Side-chain replacements in a minibinder against a dodecin domain

The target is a dodecin domain-containing protein from Desulfocurvibacter africanus: MAVVKTIEIIAQSEKGFEDAVRTAVSEVAKSVRNIVSVWIKEFEAKVENNQVTVFRVTTKISFMVEK

The starting design is a minibinder of 84 residues: SSSFSLSGTPAELFIRLRSLYRAGNRREAYRLLRAMMGEPDASDEQLEKAIRRIIRRGNEASSPAQLGADLIEILAEAKRAARQ

The predicted pose of the binder on its target:
Amino acid sequence: MAVVKTIEIIAQSEKGFEDAVRTAVSEVAKSVRNIVSVWIKEFEAKVENNQVTVFRVTTKISFMVEK
Amino acid sequence: SSSFSLSGTPAELFIRLRSLYRAGNRREAYRLLRAMMGEPDASDEQLEKAIRRIIRRGNEASSPAQLGADLIEILAEAKRAARQ
Repeated sequence: MAVVKTIEIIAQSEKGFEDAVRTAVSEVAKSVRNIVSVWIKEFEAKVENNQVTVFRVTTKISFMVEK
Repeated sequence: SSSFSLSGTPAELFIRLRSLYRAGNRREAYRLLRAMMGEPDASDEQLEKAIRRIIRRGNEASSPAQLGADLIEILAEAKRAARQ
């Protein structure tokens, strides 16, 4: 790897933290090539009436820079 | 108030879960894990299995990134098992 860039992406899901991470990667992949990793900075779950309603992740997505 | 958030870095959530579990406060440890999984009806057996995996992997993790990845993997597996 020569150079890797990292961007911070916040994603949400009603299904779970894994789905939120997959959504973040999928959306970034629409405009960025060569994603090599995702790093989880923070988890958040919003709870209403003793039930989780939203799973939120703050991610850092890394991709290789092409020359 | 009927709403609030559970939040933290992977390390903060791991430490909180491990601390509750090691103190013998299994009820609170299980409650926290159910929230993290989004499975309010997960059985104690499933939660115990997942907590033990989280603690072992978290104690072995070499970085915050590895811990985050391990938590995501373990939570997803536990959630799938709970739905069966």

The site centres on a target strand running from W39 to E48 and the loop after it. Close by lie target V52 and F55, the loop residue K15, and a helix bearing F17, E18 and V21. The binder's first strand pairs with the target strand, with backbone hydrogen bonds from binder F4, L6 and G8 to target V47, A45 and F43, while the binder's first and fourth helices rest on the neighbouring surface.

All structures and binding effects described here are computed, and none has been measured. Each variant is made from the current lead, the best design up to that point, and is compared with it.

1. G38F replaces a binder loop glycine that only grazes target F55. With G38F, the predicted hold of the binder on the target loosens, and the starting design remains the current lead. The variant has no reliable modelled pose, so its contacts are unknown. The loop may need the backbone freedom of glycine, or may lack room for a ring.

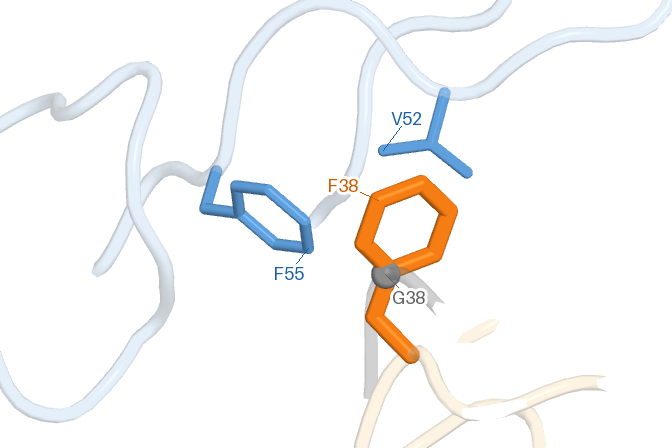
Close-up of G38F with target V52 and F55, showing the old side chain in gray, the new one in orange and the target's residues in blue. Each close-up shows one of several predicted models, with close polar atoms joined by dashes; a bond that most other predictions lack is treated as absent in the text.

2. S5T adds a methyl group to a serine in the binder's strand that lies against target K46. With S5T in place, the binder is predicted to outperform the current lead, and the replacement is kept. T5 rests against target E44 instead. Threonine branches at its beta carbon and favors an extended backbone, so it probably steadies the pairing strand while staying polar enough for these charged neighbours.

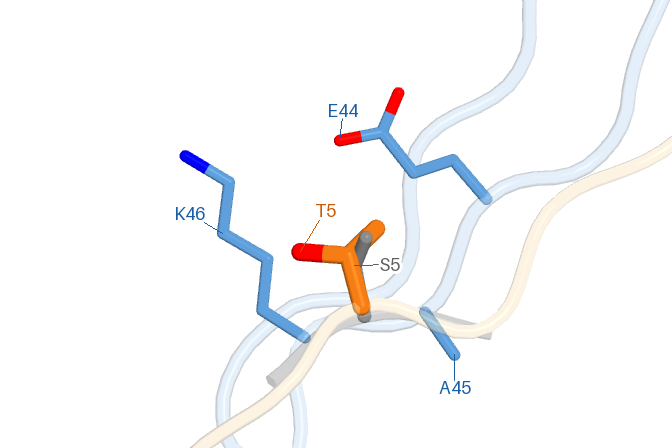
Close-up of S5T with target E44, A45 and K46.

3. I72R changes an isoleucine in the binder's fourth helix that nestles among target F17, E18, V21 and F43. Following I72R, the target is expected to be bound far worse than by the current lead, and isoleucine stays. No dependable pose emerges. Although E18 offers an opposite charge, the patch is mostly nonpolar, and burying a long, charged side chain there probably costs more than a salt bridge could repay.

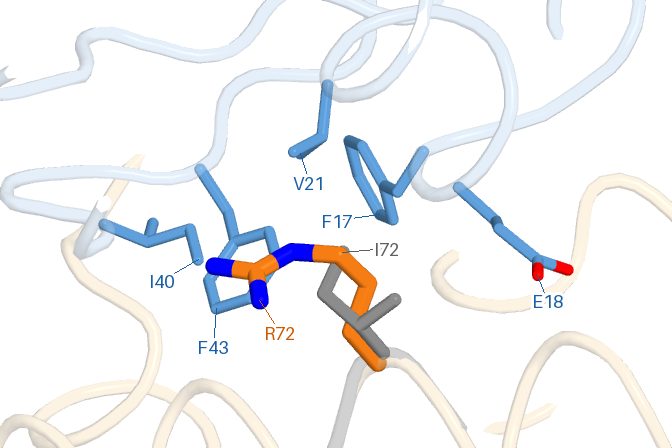
Close-up of I72R, with the variant laid onto the earlier design's pose, beside target F17, E18, V21, I40 and F43.

4. G8V puts a side chain on the binder strand glycine whose backbone bonds to that of target F43. In a word, the predicted effect is neutral, and the current lead stands. V8 keeps the backbone bond. Binder S7 trades its contact with target E44 for a hydrogen bond to E42, and binder M36 reaches target F17. The position evidently has room for valine, but the rearrangement brings no clear net gain.

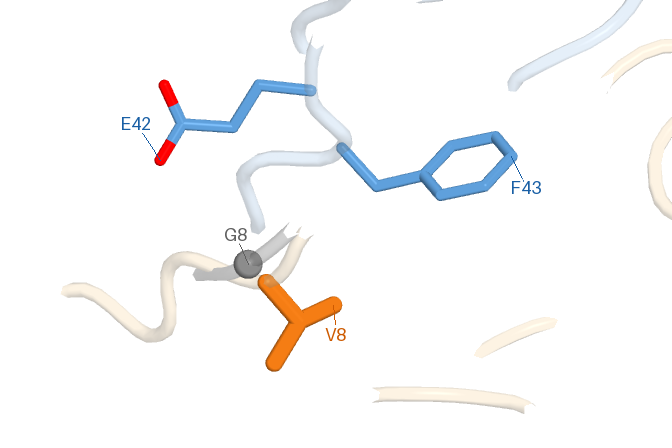
Close-up of G8V with target E42 and F43.

5. S7K and P40T are made together. Binder S7 lies in the strand against target E44, and binder P40, in a loop, brushes target N50. In predicted binding, the advantage goes to the current lead, so neither is kept. K7 touches both target E42 and E44, T40 has no lasting contact, and the salt bridge from binder R80 to target E18 is lost. Lysine seems suited to its acidic neighbours, and removing proline may loosen the loop, but the two effects cannot be separated.

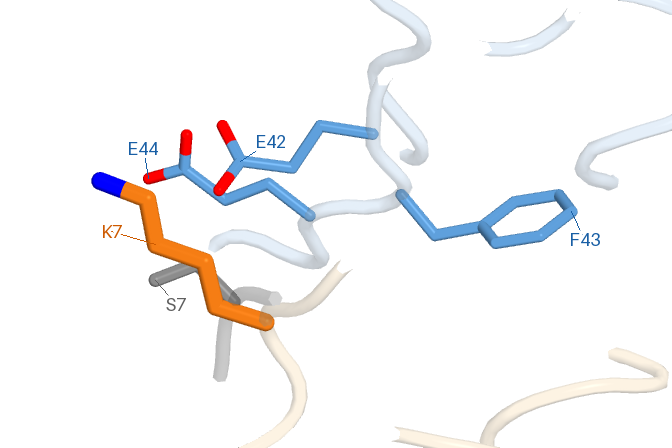
Close-up of S7K with target E42, F43 and E44.

6. T5R exchanges the binder strand threonine that rests on target E44 for arginine. With T5R, the modelled hold on the target weakens, and threonine is retained. Despite the nearby acid, R5 makes no sustained contact with the target. A compact side chain seems to serve this position better than a long, flexible one whose charge finds no partner.

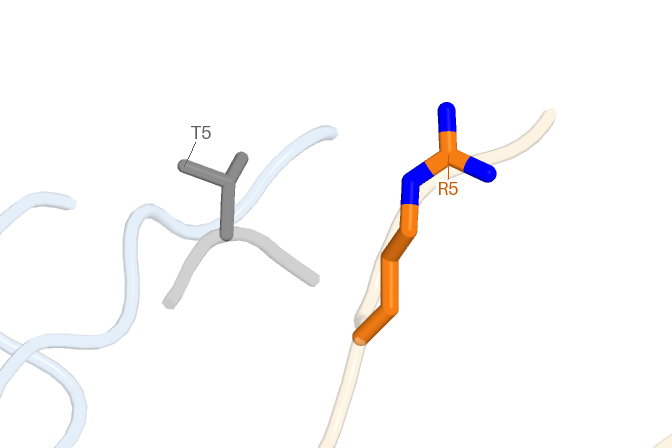
Close-up of T5R, with the old binder laid onto the new pose and no target residue near enough to be drawn.

7. P10H alters the proline at the start of the binder's first helix, which sits against target I40 and F43. With P10H in place, the binder is predicted to fall far short of the current lead, and the variant is set aside. It cannot be placed on the target with confidence. Proline suits the first turn of a helix and offers a small nonpolar surface; the larger, more polar histidine probably fills neither role.

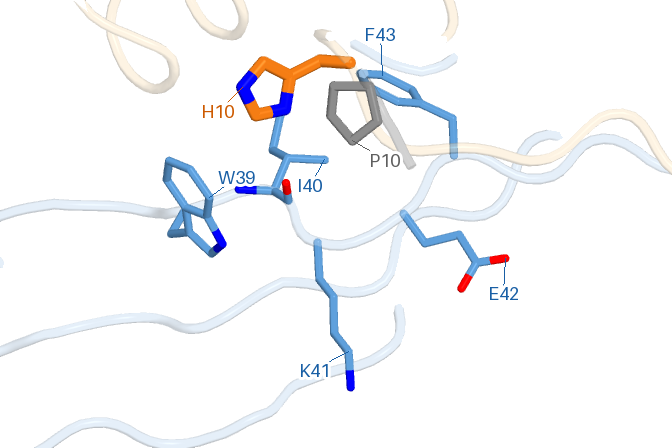
Close-up of P10H with target W39, I40, K41, E42 and F43.

8. S3N changes a serine just ahead of the binder's strand that touches target E48. Following S3N, the target is expected to be bound better than by the current lead, and the replacement is carried forward. N3 keeps the E48 contact and adds a hydrogen bond to the backbone of target N49, while binder A65 loses contact with target W39. The longer reach of the amide probably helps secure this end of the strand pair.

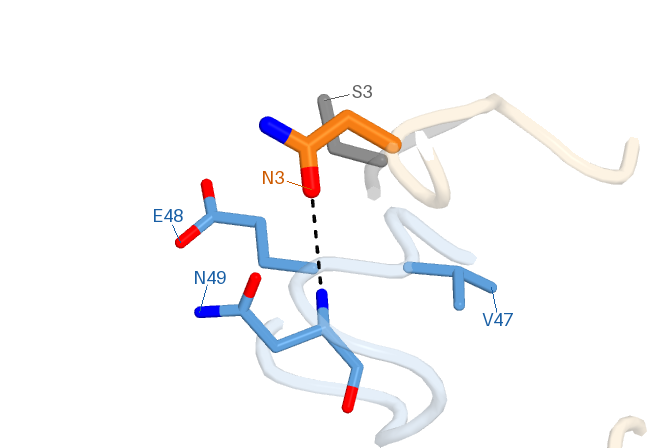
Close-up of S3N with target V47, E48 and N49.

9. L6F enlarges the binder strand leucine whose backbone bonds to target A45. The one-word prediction is worse, and leucine stays. F6 preserves the backbone bond and lays its side chain against A45, so the contacts do not explain the decline. One possibility is that the rigid ring crowds the space between the two proteins.

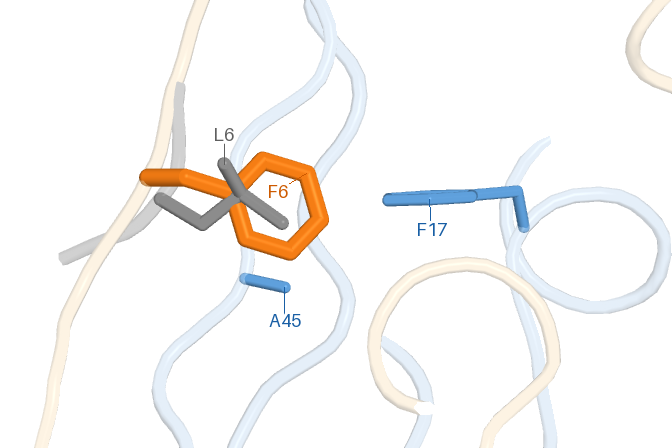
Close-up of L6F with target F17 and A45.

10. S2N replaces a serine in the binder's N-terminal tail that forms a hydrogen bond to the backbone of target N49. Against the current lead, predicted binding is a tie, and serine is retained. N2 still touches N49 but lacks the hydrogen bond. This suggests that the bond contributes little so near the chain end, or that the new contact makes up for it.

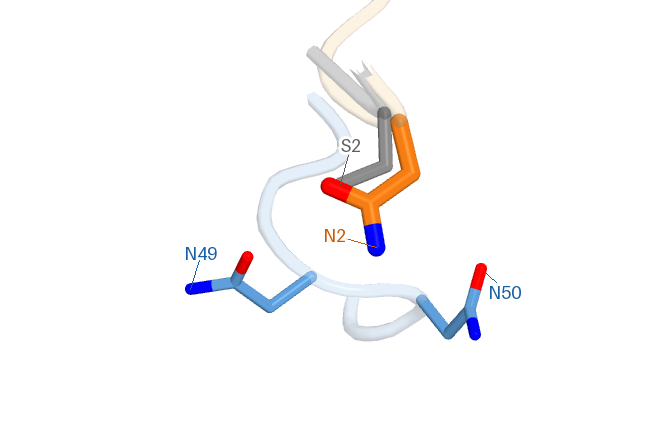
Close-up of S2N with target N49 and N50.

11. L75Y changes a leucine in the binder's fourth helix that leans on target F17. With L75Y, the predicted hold on the target loosens greatly, and the replacement is dropped. The modelling gives no trustworthy pose. Tyrosine is longer and stiffer than leucine and ends in a hydroxyl that needs a partner, which probably suits the nonpolar space beside F17 poorly.

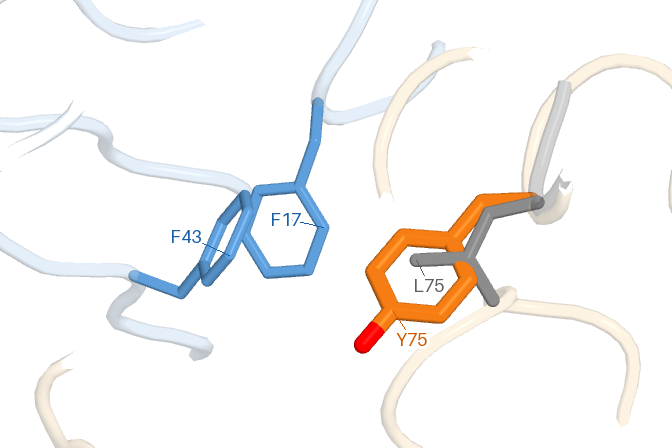
Close-up of L75Y with target F17 and F43.

12. G68L puts leucine in place of a glycine in the binder's fourth helix that makes only glancing contact with target I40 and F43. With G68L in place, the binder is predicted to underperform the current lead by a wide margin, and glycine stays. No convincing complex forms in the model. The lack of a side chain is probably what lets the helix approach the target, so a light contact need not mean spare room.

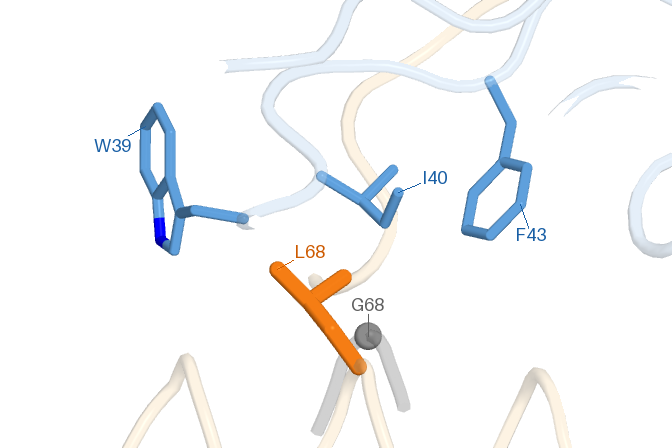
Close-up of G68L with target W39, I40 and F43.

13. T9V swaps a hydroxyl for a methyl group in the binder loop between the strand and the first helix, where T9 skims target K41 and E42. Following T9V, the target is expected to be bound far worse than by the current lead, which stands. The variant's pose is uncertain. Because the two side chains have nearly the same shape, the hydroxyl is the likely issue: a threonine just before a helix often caps it by bonding to its exposed backbone amides.

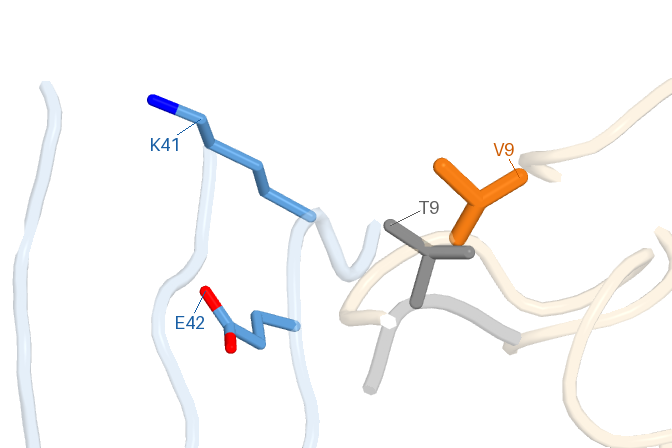
Close-up of T9V, with the variant laid onto the earlier design's pose, beside target K41 and E42.

14. S7R places arginine at the binder strand serine that touches target E44. In a word, the prediction is better, and the variant becomes the current lead. R7 spans target E42 and E44, and binder A65 regains contact with target W39. A long, positive side chain plausibly complements the two glutamates. Lysine reaches the same pair in variant 5, whose decline may therefore stem from P40T or from a difference between lysine and arginine.

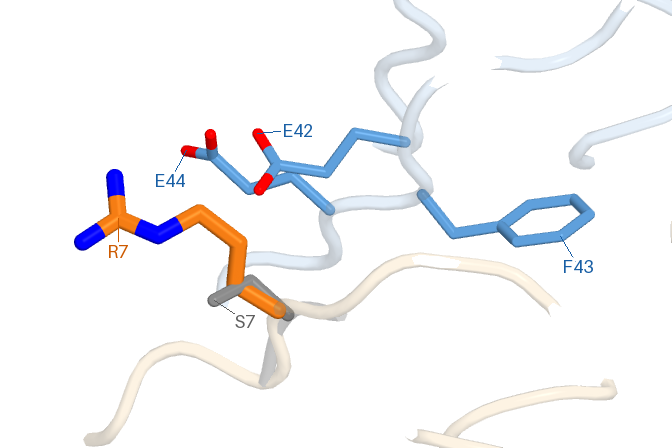
Close-up of S7R with target E42, F43 and E44.

15. K79Q removes the charge from a lysine in the binder's fourth helix that forms a hydrogen bond to the backbone of target K15. In predicted binding, variant and current lead are level, and lysine is kept. Q79 makes the same bond, and binder L75 settles against target F17. A long hydrogen-bond donor appears to suffice here, whether charged or not.

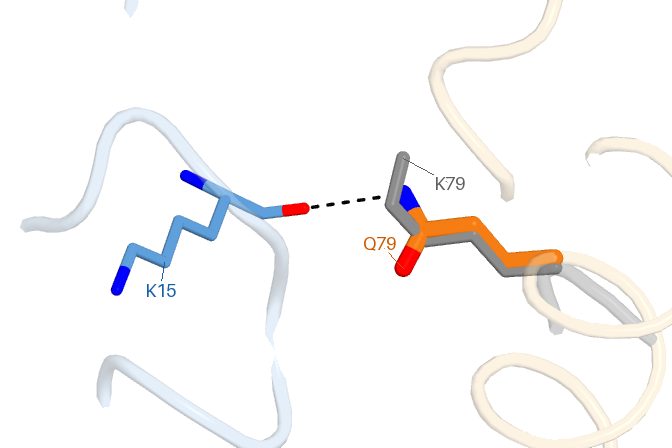
Close-up of K79Q with target K15.

16. F4Y and A65Q are made together. Binder F4, in the strand, meets target V47 through both its ring and a backbone bond, while binder A65, in the fourth helix, touches target W39. With the pair, the predicted hold on the target tightens, and both are carried forward. Y4 and Q65 keep the same partners, so the contacts offer no clear explanation. Glutamine may cover more of the tryptophan, or the tyrosine hydroxyl may suit a partly exposed edge, but neither can be credited alone.

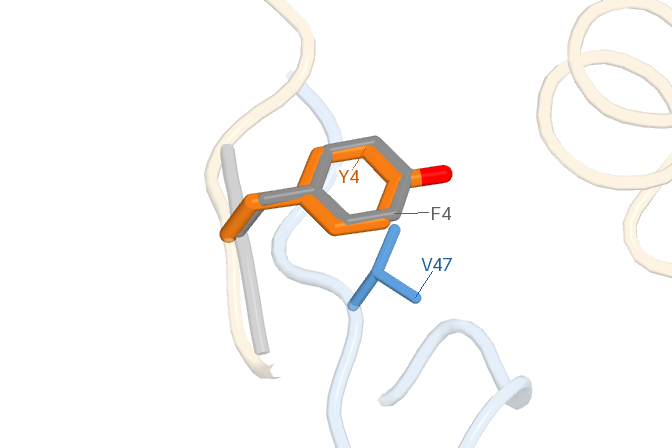
Close-up of F4Y with target V47.

17. L6V and A35V introduce two valines. In the current lead, binder L6 touches target A45 and bonds to its backbone, and binder A35, in the second helix, just reaches target V47, V52 and F55. With both in place, the binder is predicted to outperform the current lead, and both are kept. V6 retains only the backbone bond, while V35 fits against target V47 and V52. Valine may steady the strand at 6 and fill a nonpolar gap at 35, though their separate contributions are unknown.

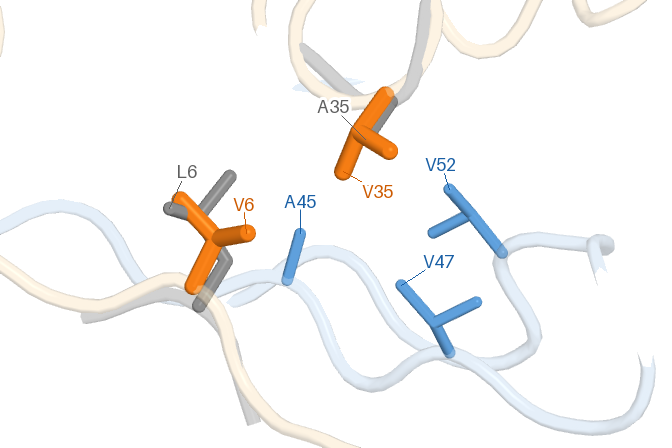
Close-up of L6V and A35V with target A45, V47 and V52.

18. T9S removes a methyl group from the binder loop threonine that lightly touches target K41 and E42. Following T9S, the target is expected to be bound about as well as by the current lead, and threonine stays. S9 makes the same faint contacts. Set beside T9V, this supports the inference that the hydroxyl matters, perhaps as a helix cap, and that the methyl is dispensable.

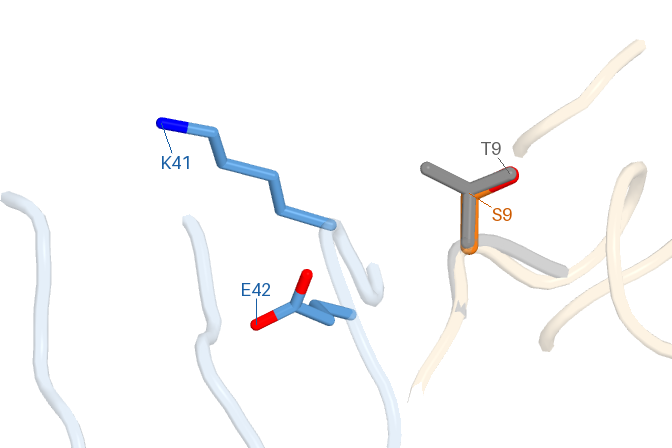
Close-up of T9S with target K41 and E42.

19. S2A and G8N are made together. Binder S2, in the tail, bonds to the backbone of target N49, and the backbone of binder G8 pairs with target F43. The prediction, in a word, is worse, and neither is adopted. A2 bonds to N49 through its own backbone, and N8 keeps the F43 bond. Binder M36 gains contacts with target F17 and F43, but binder R7 leaves target E44 and binder V35 leaves target V47. These losses may explain the decline, which cannot be assigned to either replacement.

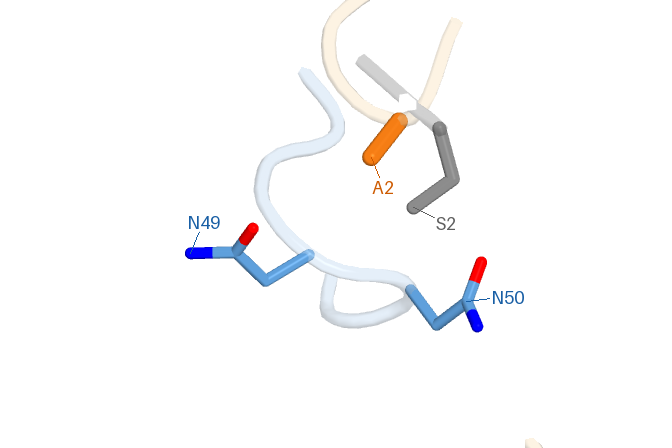
Close-up of S2A with target N49 and N50.

The best design overall is variant 17, which carries S3N, F4Y, S5T, L6V, S7R, A35V and A65Q: SSNYTVRGTPAELFIRLRSLYRAGNRREAYRLLRVMMGEPDASDEQLEKAIRRIIRRGNEASSPQQLGADLIEILAEAKRAARQ

It is predicted to bind far better than the starting design, and its interface is modelled with confidence. In this model binder R7 forms a salt bridge with target E44, while the original one between binder R80 and target E18 is absent.

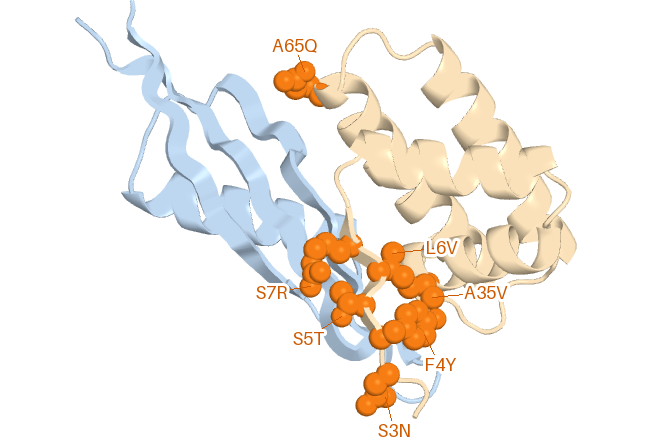
The whole final complex, with the target in pale blue, the binder in pale orange and the side chains that differ from the start as orange spheres.

For this target, the predictions favor a binder strand whose positions 4, 6 and 8 pair with the backbone of target V47, A45 and F43. Along it they favor an aromatic ring at 4, threonine at 5, an aliphatic side chain at 6 and arginine at 7, facing target E42 and E44. Glycine or valine serves at 8, and asparagine at 3 reaches the backbone of target N49.

Beside the strand, the predictions favor a close, nonpolar fit around target F17, I40 and F43, supplied by binder P10, L13, L71, I72 and L75, with glycine at 68 and a small hydroxyl-bearing residue at 9. Binder V35 against target V47 and V52, and binder Q65 against target W39, belong to the favored design, although each is tested only with a second replacement. At the margins, serine or asparagine serves at binder position 2, and lysine or glutamine at 79.

The predictions weigh most heavily against bulk at binder position 68, arginine at 72, tyrosine at 75, histidine at 10 and loss of the hydroxyl at 9. They also disfavor arginine at 5 and phenylalanine at 6 or 38.